# Fitting a nanobody to the strands and loops of P30636

The binder covers a patch of short strands and connecting loops on its target, the protein with UniProt accession P30636. This surface offers exposed backbone for hydrogen bonding, along with a tyrosine and leucines set among charged side chains. The binder is a nanobody, with three variable loops (CDR1, CDR2 and CDR3) on a framework. All structures and changes in binding described here come from computation, not measurement.

Target sequence: MSKKLKPFEILEDSCASVCIWLNGEPTAISNRAENLWNKAKYRVATDGAVNEILKRKSFVEWPHIICGDFDSINKQIDTKNAKVVHLPDQDYTDLSKSVQWCLEQKTLTSWEFENIVVLGGLNGRFDHTMSTLSSLIRFVDSQTPVIVLDSRNLVLAVPTGDSNLDVNLEMTTKMCGIIPIVQKETIVSSIGLKYEMENLALEFGKLISTSNEVTTSQVFLKSSSSLIFSIELENWVYKLDSL

Starting nanobody: EVQLVESGGGLVQPGRSLTLSCAASGFTFSSYYYGWYRQAPGKQRELVAAITESGKLYADSVKGRFTISRDNAKNSIYLQMNSLRPEDTALYYCARYTEGSWTSSGFDYWGQGTQVTVSS

Predicted starting complex, target first:
Amino acid sequence: MSKKLKPFEILEDSCASVCIWLNGEPTAISNRAENLWNKAKYRVATDGAVNEILKRKSFVEWPHIICGDFDSINKQIDTKNAKVVHLPDQDYTDLSKSVQWCLEQKTLTSWEFENIVVLGGLNGRFDHTMSTLSSLIRFVDSQTPVIVLDSRNLVLAVPTGDSNLDVNLEMTTKMCGIIPIVQKETIVSSIGLKYEMENLALEFGKLISTSNEVTTSQVFLKSSSSLIFSIELENWVYKLDSL
Amino acid sequence: EVQLVESGGGLVQPGRSLTLSCAASGFTFSSYYYGWYRQAPGKQRELVAAITESGKLYADSVKGRFTISRDNAKNSIYLQMNSLRPEDTALYYCARYTEGSWTSSGFDYWGQGTQVTVSS
């Protein structure tokens, strides 16, 4: 049975989300990201993000949770009413630990949410961007979708098997990529792209699909391994002005 | 040494068919993937179709009308073009794929091209 993926739901007012502010890179956060953060049902900041949130205190809500390793949490940070959660495992990234903790709250507490939105992790140090993609693949089979967003990009993992991806064409330039980041040959078939694939073998270091384009609001993907799907977001400022 | 030679272009009426061929020589044909690109007057070169060992990729503008195939025994790649339209008018190039993205500079050798003109 095909999986239904609805990554643009995070941009709708009716969607209950956990928002993770992953790091403090100042150029990664847009007005769209600030709005998503403020509207989130649960706001989780990693310790690396707290200083950037403080700089923006007139524009963004304070976190419900501040999490990280022991050494970072002990800095002179005014946590105010945020709950501090110590995630000390040095073998996992801040993103992986934060997502795992959030998922555990659905079973360990009364937390109810439909998706996890991650701000940051696509800018700054490139190795952190690669780590973000690795974490997306790690959680690809979670019943709660994990979506990474910055000012220009919406990025998610697509699982093995058949998937139907709902795309809000009004919110995107339609430019997209299908990236076979899993370390093996990935056979892909698609419907709803400018360049349709028919059992095409993709493999990182051999053949990838960049500069593709979504042509319909429902994109079908059949894949033999997990994929990274990226899509470029429309600039809300210019789009609102042109309406 | 490496050569890709296209043939089969011509002038045809809308709704008709053509088959393009690309003969490859000077390398181990079965070790590579291939694509067909086209360039219309005043336009950028665009990918039309590509083929791996058994997988295929098509531009949505030609899917259902065009079929790419390969014959490893004849060192040849083909493009069957059915239901031709005036907008298919272009110079068509065969190209050998090395690595990267289909829509970028992932191709290392190109043929000289064969002209297809669809006009009533």

Residues are numbered sequentially along each chain, with no antibody numbering scheme. At the start, the binder's Lys56, Tyr58 and Asp60 pair their backbones with target Glu198, Glu196 and Lys194, while Trp102 of CDR3 rests on target Leu200 and Leu207. Each step makes replacements in the nanobody and is compared with the best design so far.

## CDR2, CDR3 and their neighbours

What happens on changing Tyr58 to Val in CDR2 and Ser101 to Val in CDR3?

Predicted affinity is lower, so the starting design stays. Besides its backbone bond, binder Tyr58 lies against target Glu198, and binder Ser101 hydrogen bonds to both the backbone and side chain of target Thr210. Valine has neither tyrosine's reach nor serine's hydroxyl, which may explain the loss. The variant cannot be placed reliably on the target, however, and neither replacement can be singled out.

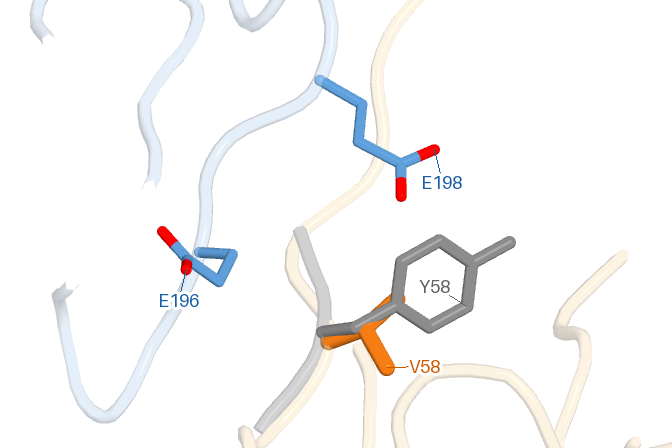
Tyr58 to Val beside target Glu196 and Glu198, with the old side chain gray, the new one orange and the target's residues blue. Here and below, any dashes link polar atoms that lie close in one sampled model; some don't hold up in repeat predictions, and the text doesn't count them.

How does the design fare with Thr52 to Tyr and Ser54 to Lys in CDR2, Lys63 to Arg in the framework, and Glu99 to Thr in CDR3?

It comes out far ahead in the prediction, and all four replacements are carried forward. Binder Tyr52 spans target Leu200 and Leu207, where threonine reaches only Leu200. Binder Lys54 replaces an unengaged serine, forming a salt bridge with target Glu185 and a backbone hydrogen bond with target Ala201. Arg63 keeps the contact with target Glu196 and adds a bond to the backbone of target Ser190, while Thr99 has no lasting partner. Covering the leucines and pairing opposite charges are plausible gains, but the credit belongs to the set.

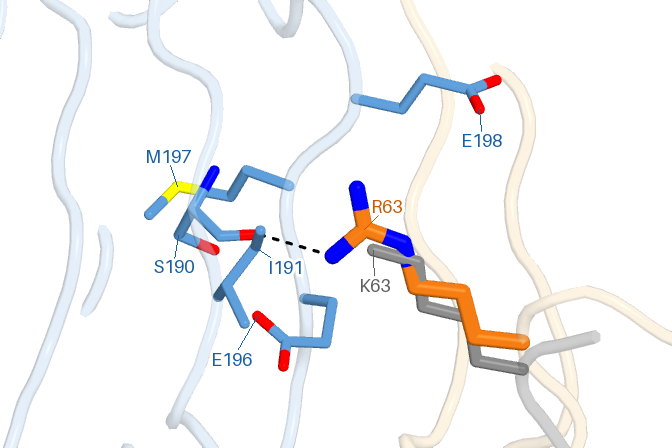
Lys63 to Arg, with target Ser190, Glu196 and neighbouring residues.

What follows from Glu53 to Tyr and Ala59 to Val in CDR2, together with Thr103 to Val in CDR3?

The predicted effect is negative, and none is kept. Position 53 makes no steady contact with either side chain. The valines turn glancing contacts into closer ones, Val59 with target Lys194 and Tyr195, and Val103 with target Tyr195 and Ser211. Meanwhile, binder Tyr52 leaves both target leucines for Ala201, and binder Lys54 loses its packing against target Glu185. These disturbances in CDR2 may outweigh the local gains.

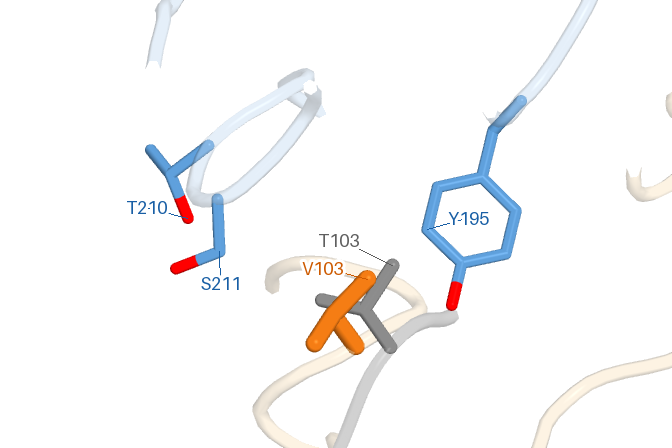
Thr103 to Val near target Tyr195, Thr210 and Ser211.

What if Thr103 to Val is paired with Tyr33 to Ala in CDR1?

This pair is expected to reduce affinity and is dropped. Val103 again meets target Tyr195 and Ser211, and Ala33 only grazes target Leu207. Binder Lys54 loses its salt bridge, binder Glu53 comes near the like charge of target Glu185, and binder Tyr52 slips off target Leu200. Although Tyr33 has no steady target contact, its ring may help position CDR2.

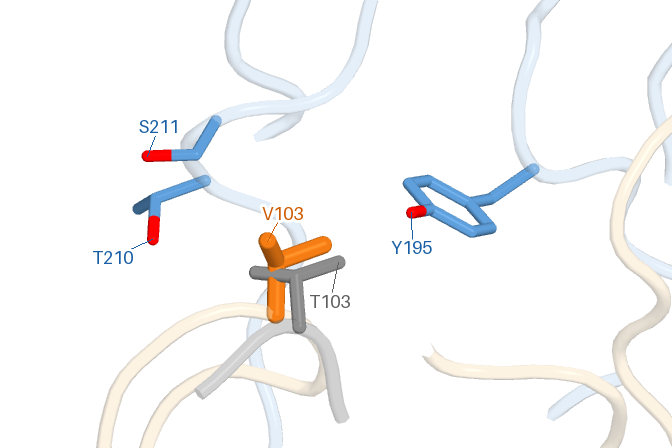
Target Tyr195, Thr210 and Ser211 around the replacement of Thr103 by Val.

## The far side of CDR3

What does Ser104 to Asp do on its own?

Predicted affinity is essentially unchanged, so serine stays. Serine has no regular partner, and aspartate only brushes target Thr210 and Ser211. Hydrogen bonds appear from binder Gly100 and Thr103 to the backbone of target Ile208 and Thr210, respectively, a reminder that added contacts need not improve a prediction.

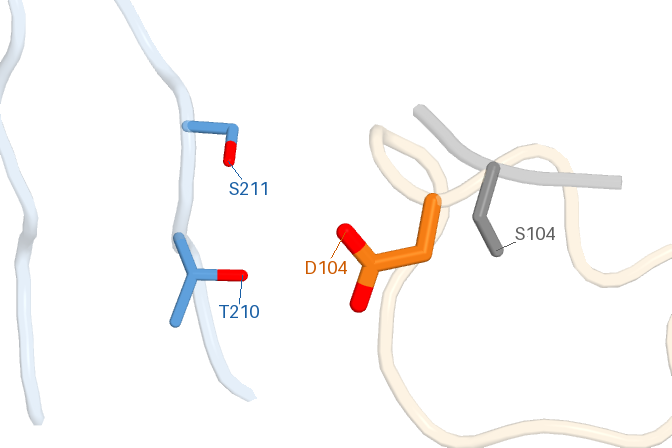
Ser104 to Asp beside target Thr210 and Ser211.

And if Ser104 to Asp comes with Gly106 to Tyr?

Predicted affinity is slightly higher, and both enter the best design so far. Neither position holds on to the target, before or after. Binder Thr103 bonds to the backbone of target Thr210, but it does so with Asp104 alone too. Tyrosine might restrict the loop's flexibility, though the contacts do not explain this small gain.

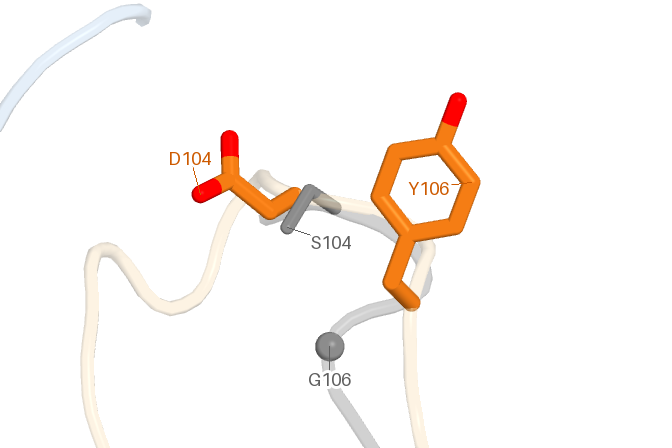
Ser104 to Asp and Gly106 to Tyr, with no target residue near enough to draw.

## The CDR2 turn and strand

How does Tyr58 to His affect the strand that pairs with the target?

The predicted effect is neutral, and tyrosine is retained. Histidine preserves the backbone bond to target Glu196 and adds a hydrogen bond to target Glu198. Elsewhere, binder Ser101 gains contact with target Ile208, while binder Leu57 loses target Tyr195 and binder Trp102 loses target Leu207. The gains and losses may roughly cancel.

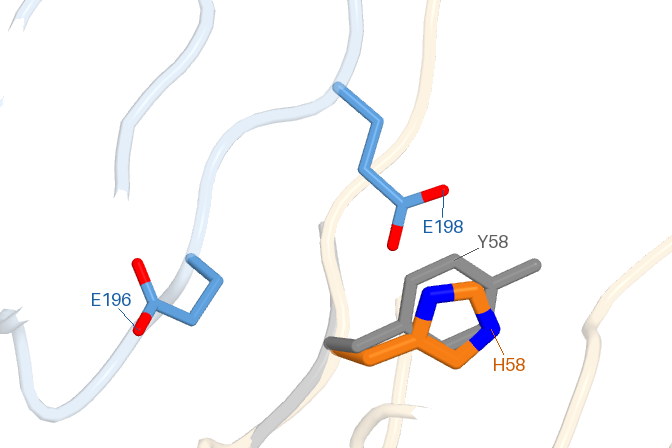
Tyr58 to His, with target Glu196 and Glu198.

What is the result of Lys54 to Tyr together with Gly55 to His?

The variant falls far behind in the prediction and is discarded. Tyrosine cannot reproduce lysine's salt bridge with target Glu185. Binder Gly55 skims target Glu198, Asn199 and Leu200, where a histidine could crowd the interface or strain the turn. Either cause is plausible, but the modelled placement is too uncertain to supply new contacts.

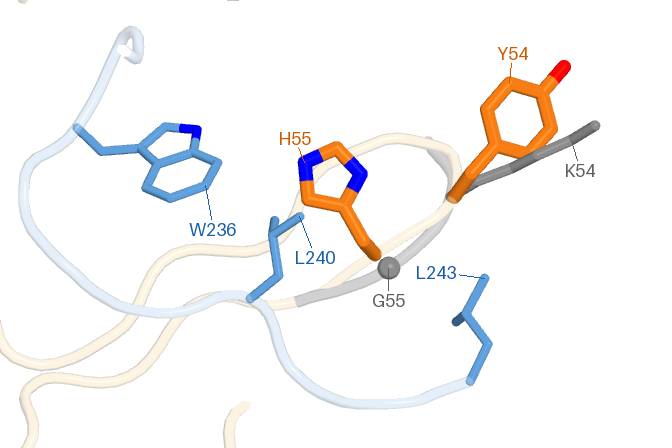
Lys54 to Tyr and Gly55 to His, with the old binder laid onto the new pose and target Trp236, Leu240 and Leu243 drawn.

## Around target Tyr195 and the leucines

What comes of Thr103 to Val combined with the reversal Tyr106 to Gly?

The combination is expected to enhance affinity and becomes the best design so far. Val103 trades threonine's contacts with target Thr210 and Ser211 for the ring of target Tyr195, a suitable partner for a nonpolar side chain. Binder Trp102 gains a bond to the backbone of target Thr210, while binder Ser101 loses one to that residue. Position 106 remains unengaged.

This design differs only by Val103 from the neutral variant with Asp104 alone, which suggests that valine helps here. Its earlier appearances involve other replacements and a disturbed CDR2, which may mask a benefit.

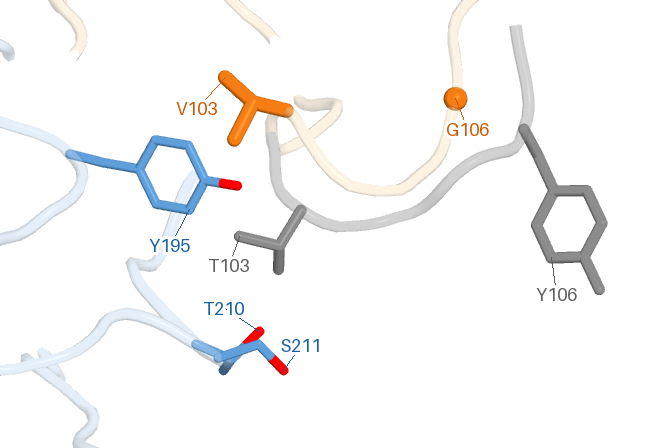
Thr103 to Val and Tyr106 to Gly, shown with target Tyr195, Thr210 and Ser211.

Where do Ala59 to Val, Thr99 to Leu and Asp104 to Ser leave the design?

It comes out about level in the prediction, so none is adopted. Like alanine, Val59 only grazes target Lys194, and neither Leu99 nor Ser104 engages the target. New contacts from binder Leu57 to target Leu200 and from binder Trp102 to target Met197 bring no clear advantage.

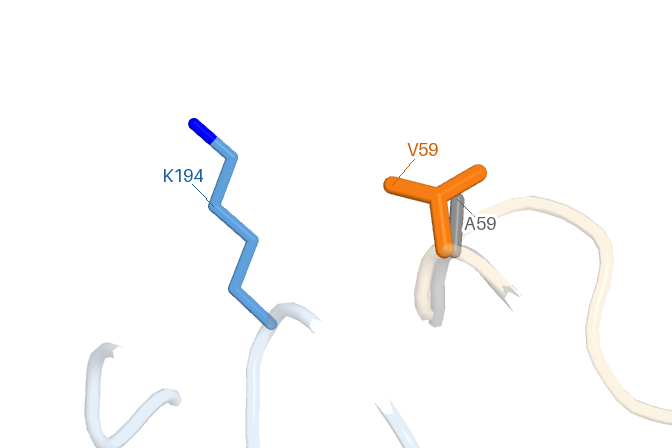
Ala59 to Val next to target Lys194.

What about Tyr52 to Trp, accompanied by Asp104 to Ser?

Predicted affinity is lower, and the pair is set aside. Trp52 covers target Leu200 and Leu207 as tyrosine does, but binder Trp102 loses both target Leu207 and its bond to the backbone of target Thr210. Ser104 gives up only faint contacts with target Thr210 and Ser211. One reading is that the larger ring competes with Trp102 for room, although it is not tested alone.

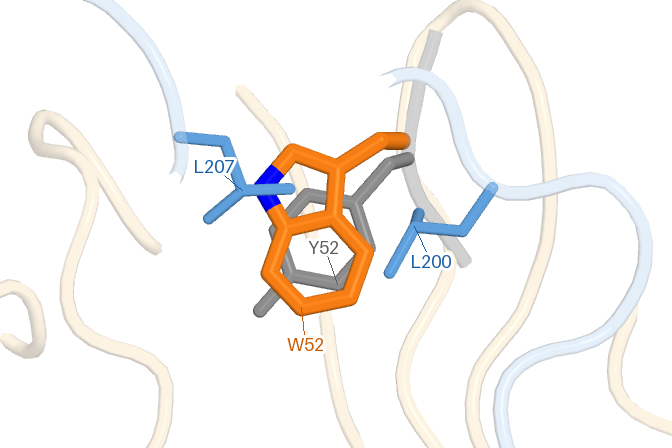
Tyr52 to Trp beside target Leu200 and Leu207.

How do Ala59 to Val and Asp104 to Ser perform with Thr99 left in place?

The predicted effect is slightly positive, and both are carried forward. Val59 still only brushes target Lys194, Ser104 has no steady partner, and binder Trp102 gains target Met197. That contact also appears in the neutral variant containing Leu99, so leucine may carry a small cost that the contacts do not explain.

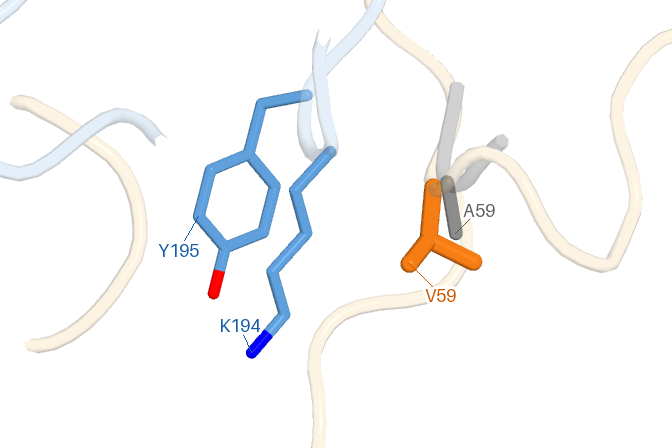
Ala59 to Val, with target Lys194 and Tyr195.

## Positions in CDR3 and CDR1

What does Thr99 to Lys in CDR3 bring?

The prediction hardly moves, and threonine stays. Neither side chain makes a lasting target contact, so the added positive charge apparently finds no partner.

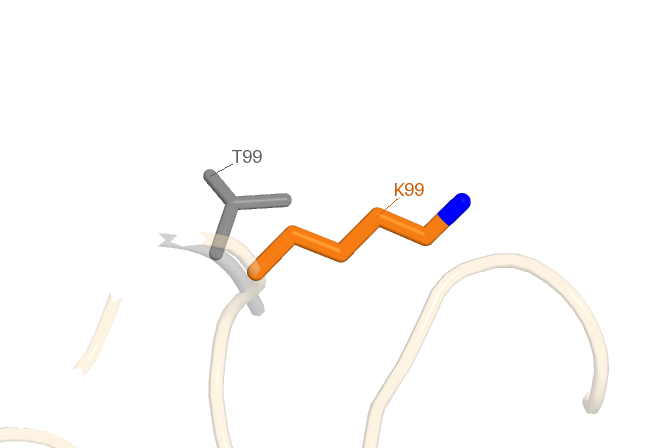
Thr99 to Lys, with no target residue close enough to show.

How does the design respond to Ser31 to Asp in CDR1?

Affinity is expected to stay about the same, so serine is kept. Neither residue engages the target. Farther away, binder Val103 gains target Ser211, and binder Trp102 loses target Ile208 and its bond to target Thr210, with no evident net effect.

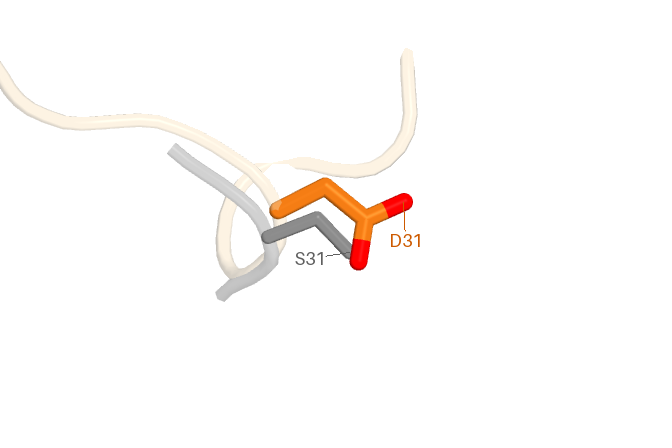
Ser31 to Asp, with no target residue within drawing range.

## The whole interface

The best design overall carries Thr52 to Tyr, Ser54 to Lys, Ala59 to Val, Lys63 to Arg, Glu99 to Thr and Thr103 to Val. Its predicted affinity is far higher than that of the starting nanobody, and its interface is modelled with confidence.

Final nanobody: EVQLVESGGGLVQPGRSLTLSCAASGFTFSSYYYGWYRQAPGKQRELVAAIYEKGKLYVDSVRGRFTISRDNAKNSIYLQMNSLRPEDTALYYCARYTTGSWVSSGFDYWGQGTQVTVSS

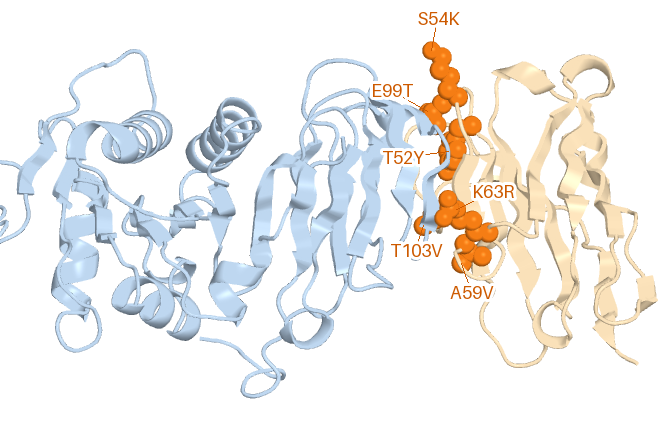
The whole final complex, with the target pale blue, the binder pale orange and the side chains that differ from the start as orange spheres.

The predictions favor a binder that pairs its backbone with the target's, through binder positions 54, 56, 58 and 60. Around that pairing they favor positive side chains facing acidic ones: binder Lys54 at target Glu185 and binder Arg63 at target Glu196, though these arrive together with other replacements. Position 58 accepts either tyrosine or histidine.

The favored designs also cover the target's nonpolar patch. Binder Tyr52 lies across target Leu200 and Leu207, binder Leu47, Leu57 and Val103 gather around target Tyr195, and the large ring of binder Trp102 reaches target Tyr195, Met197 and Leu207 through Ser209.

Adding charge at binder positions 31, 99 or 104 makes little predicted difference. The predictions disfavor combinations that pull Tyr52 off the leucines or enlarge it to tryptophan, put bulky rings at 54 and 55, or place valines at 58 and 101. A new contact is best judged together with what happens to those already in place.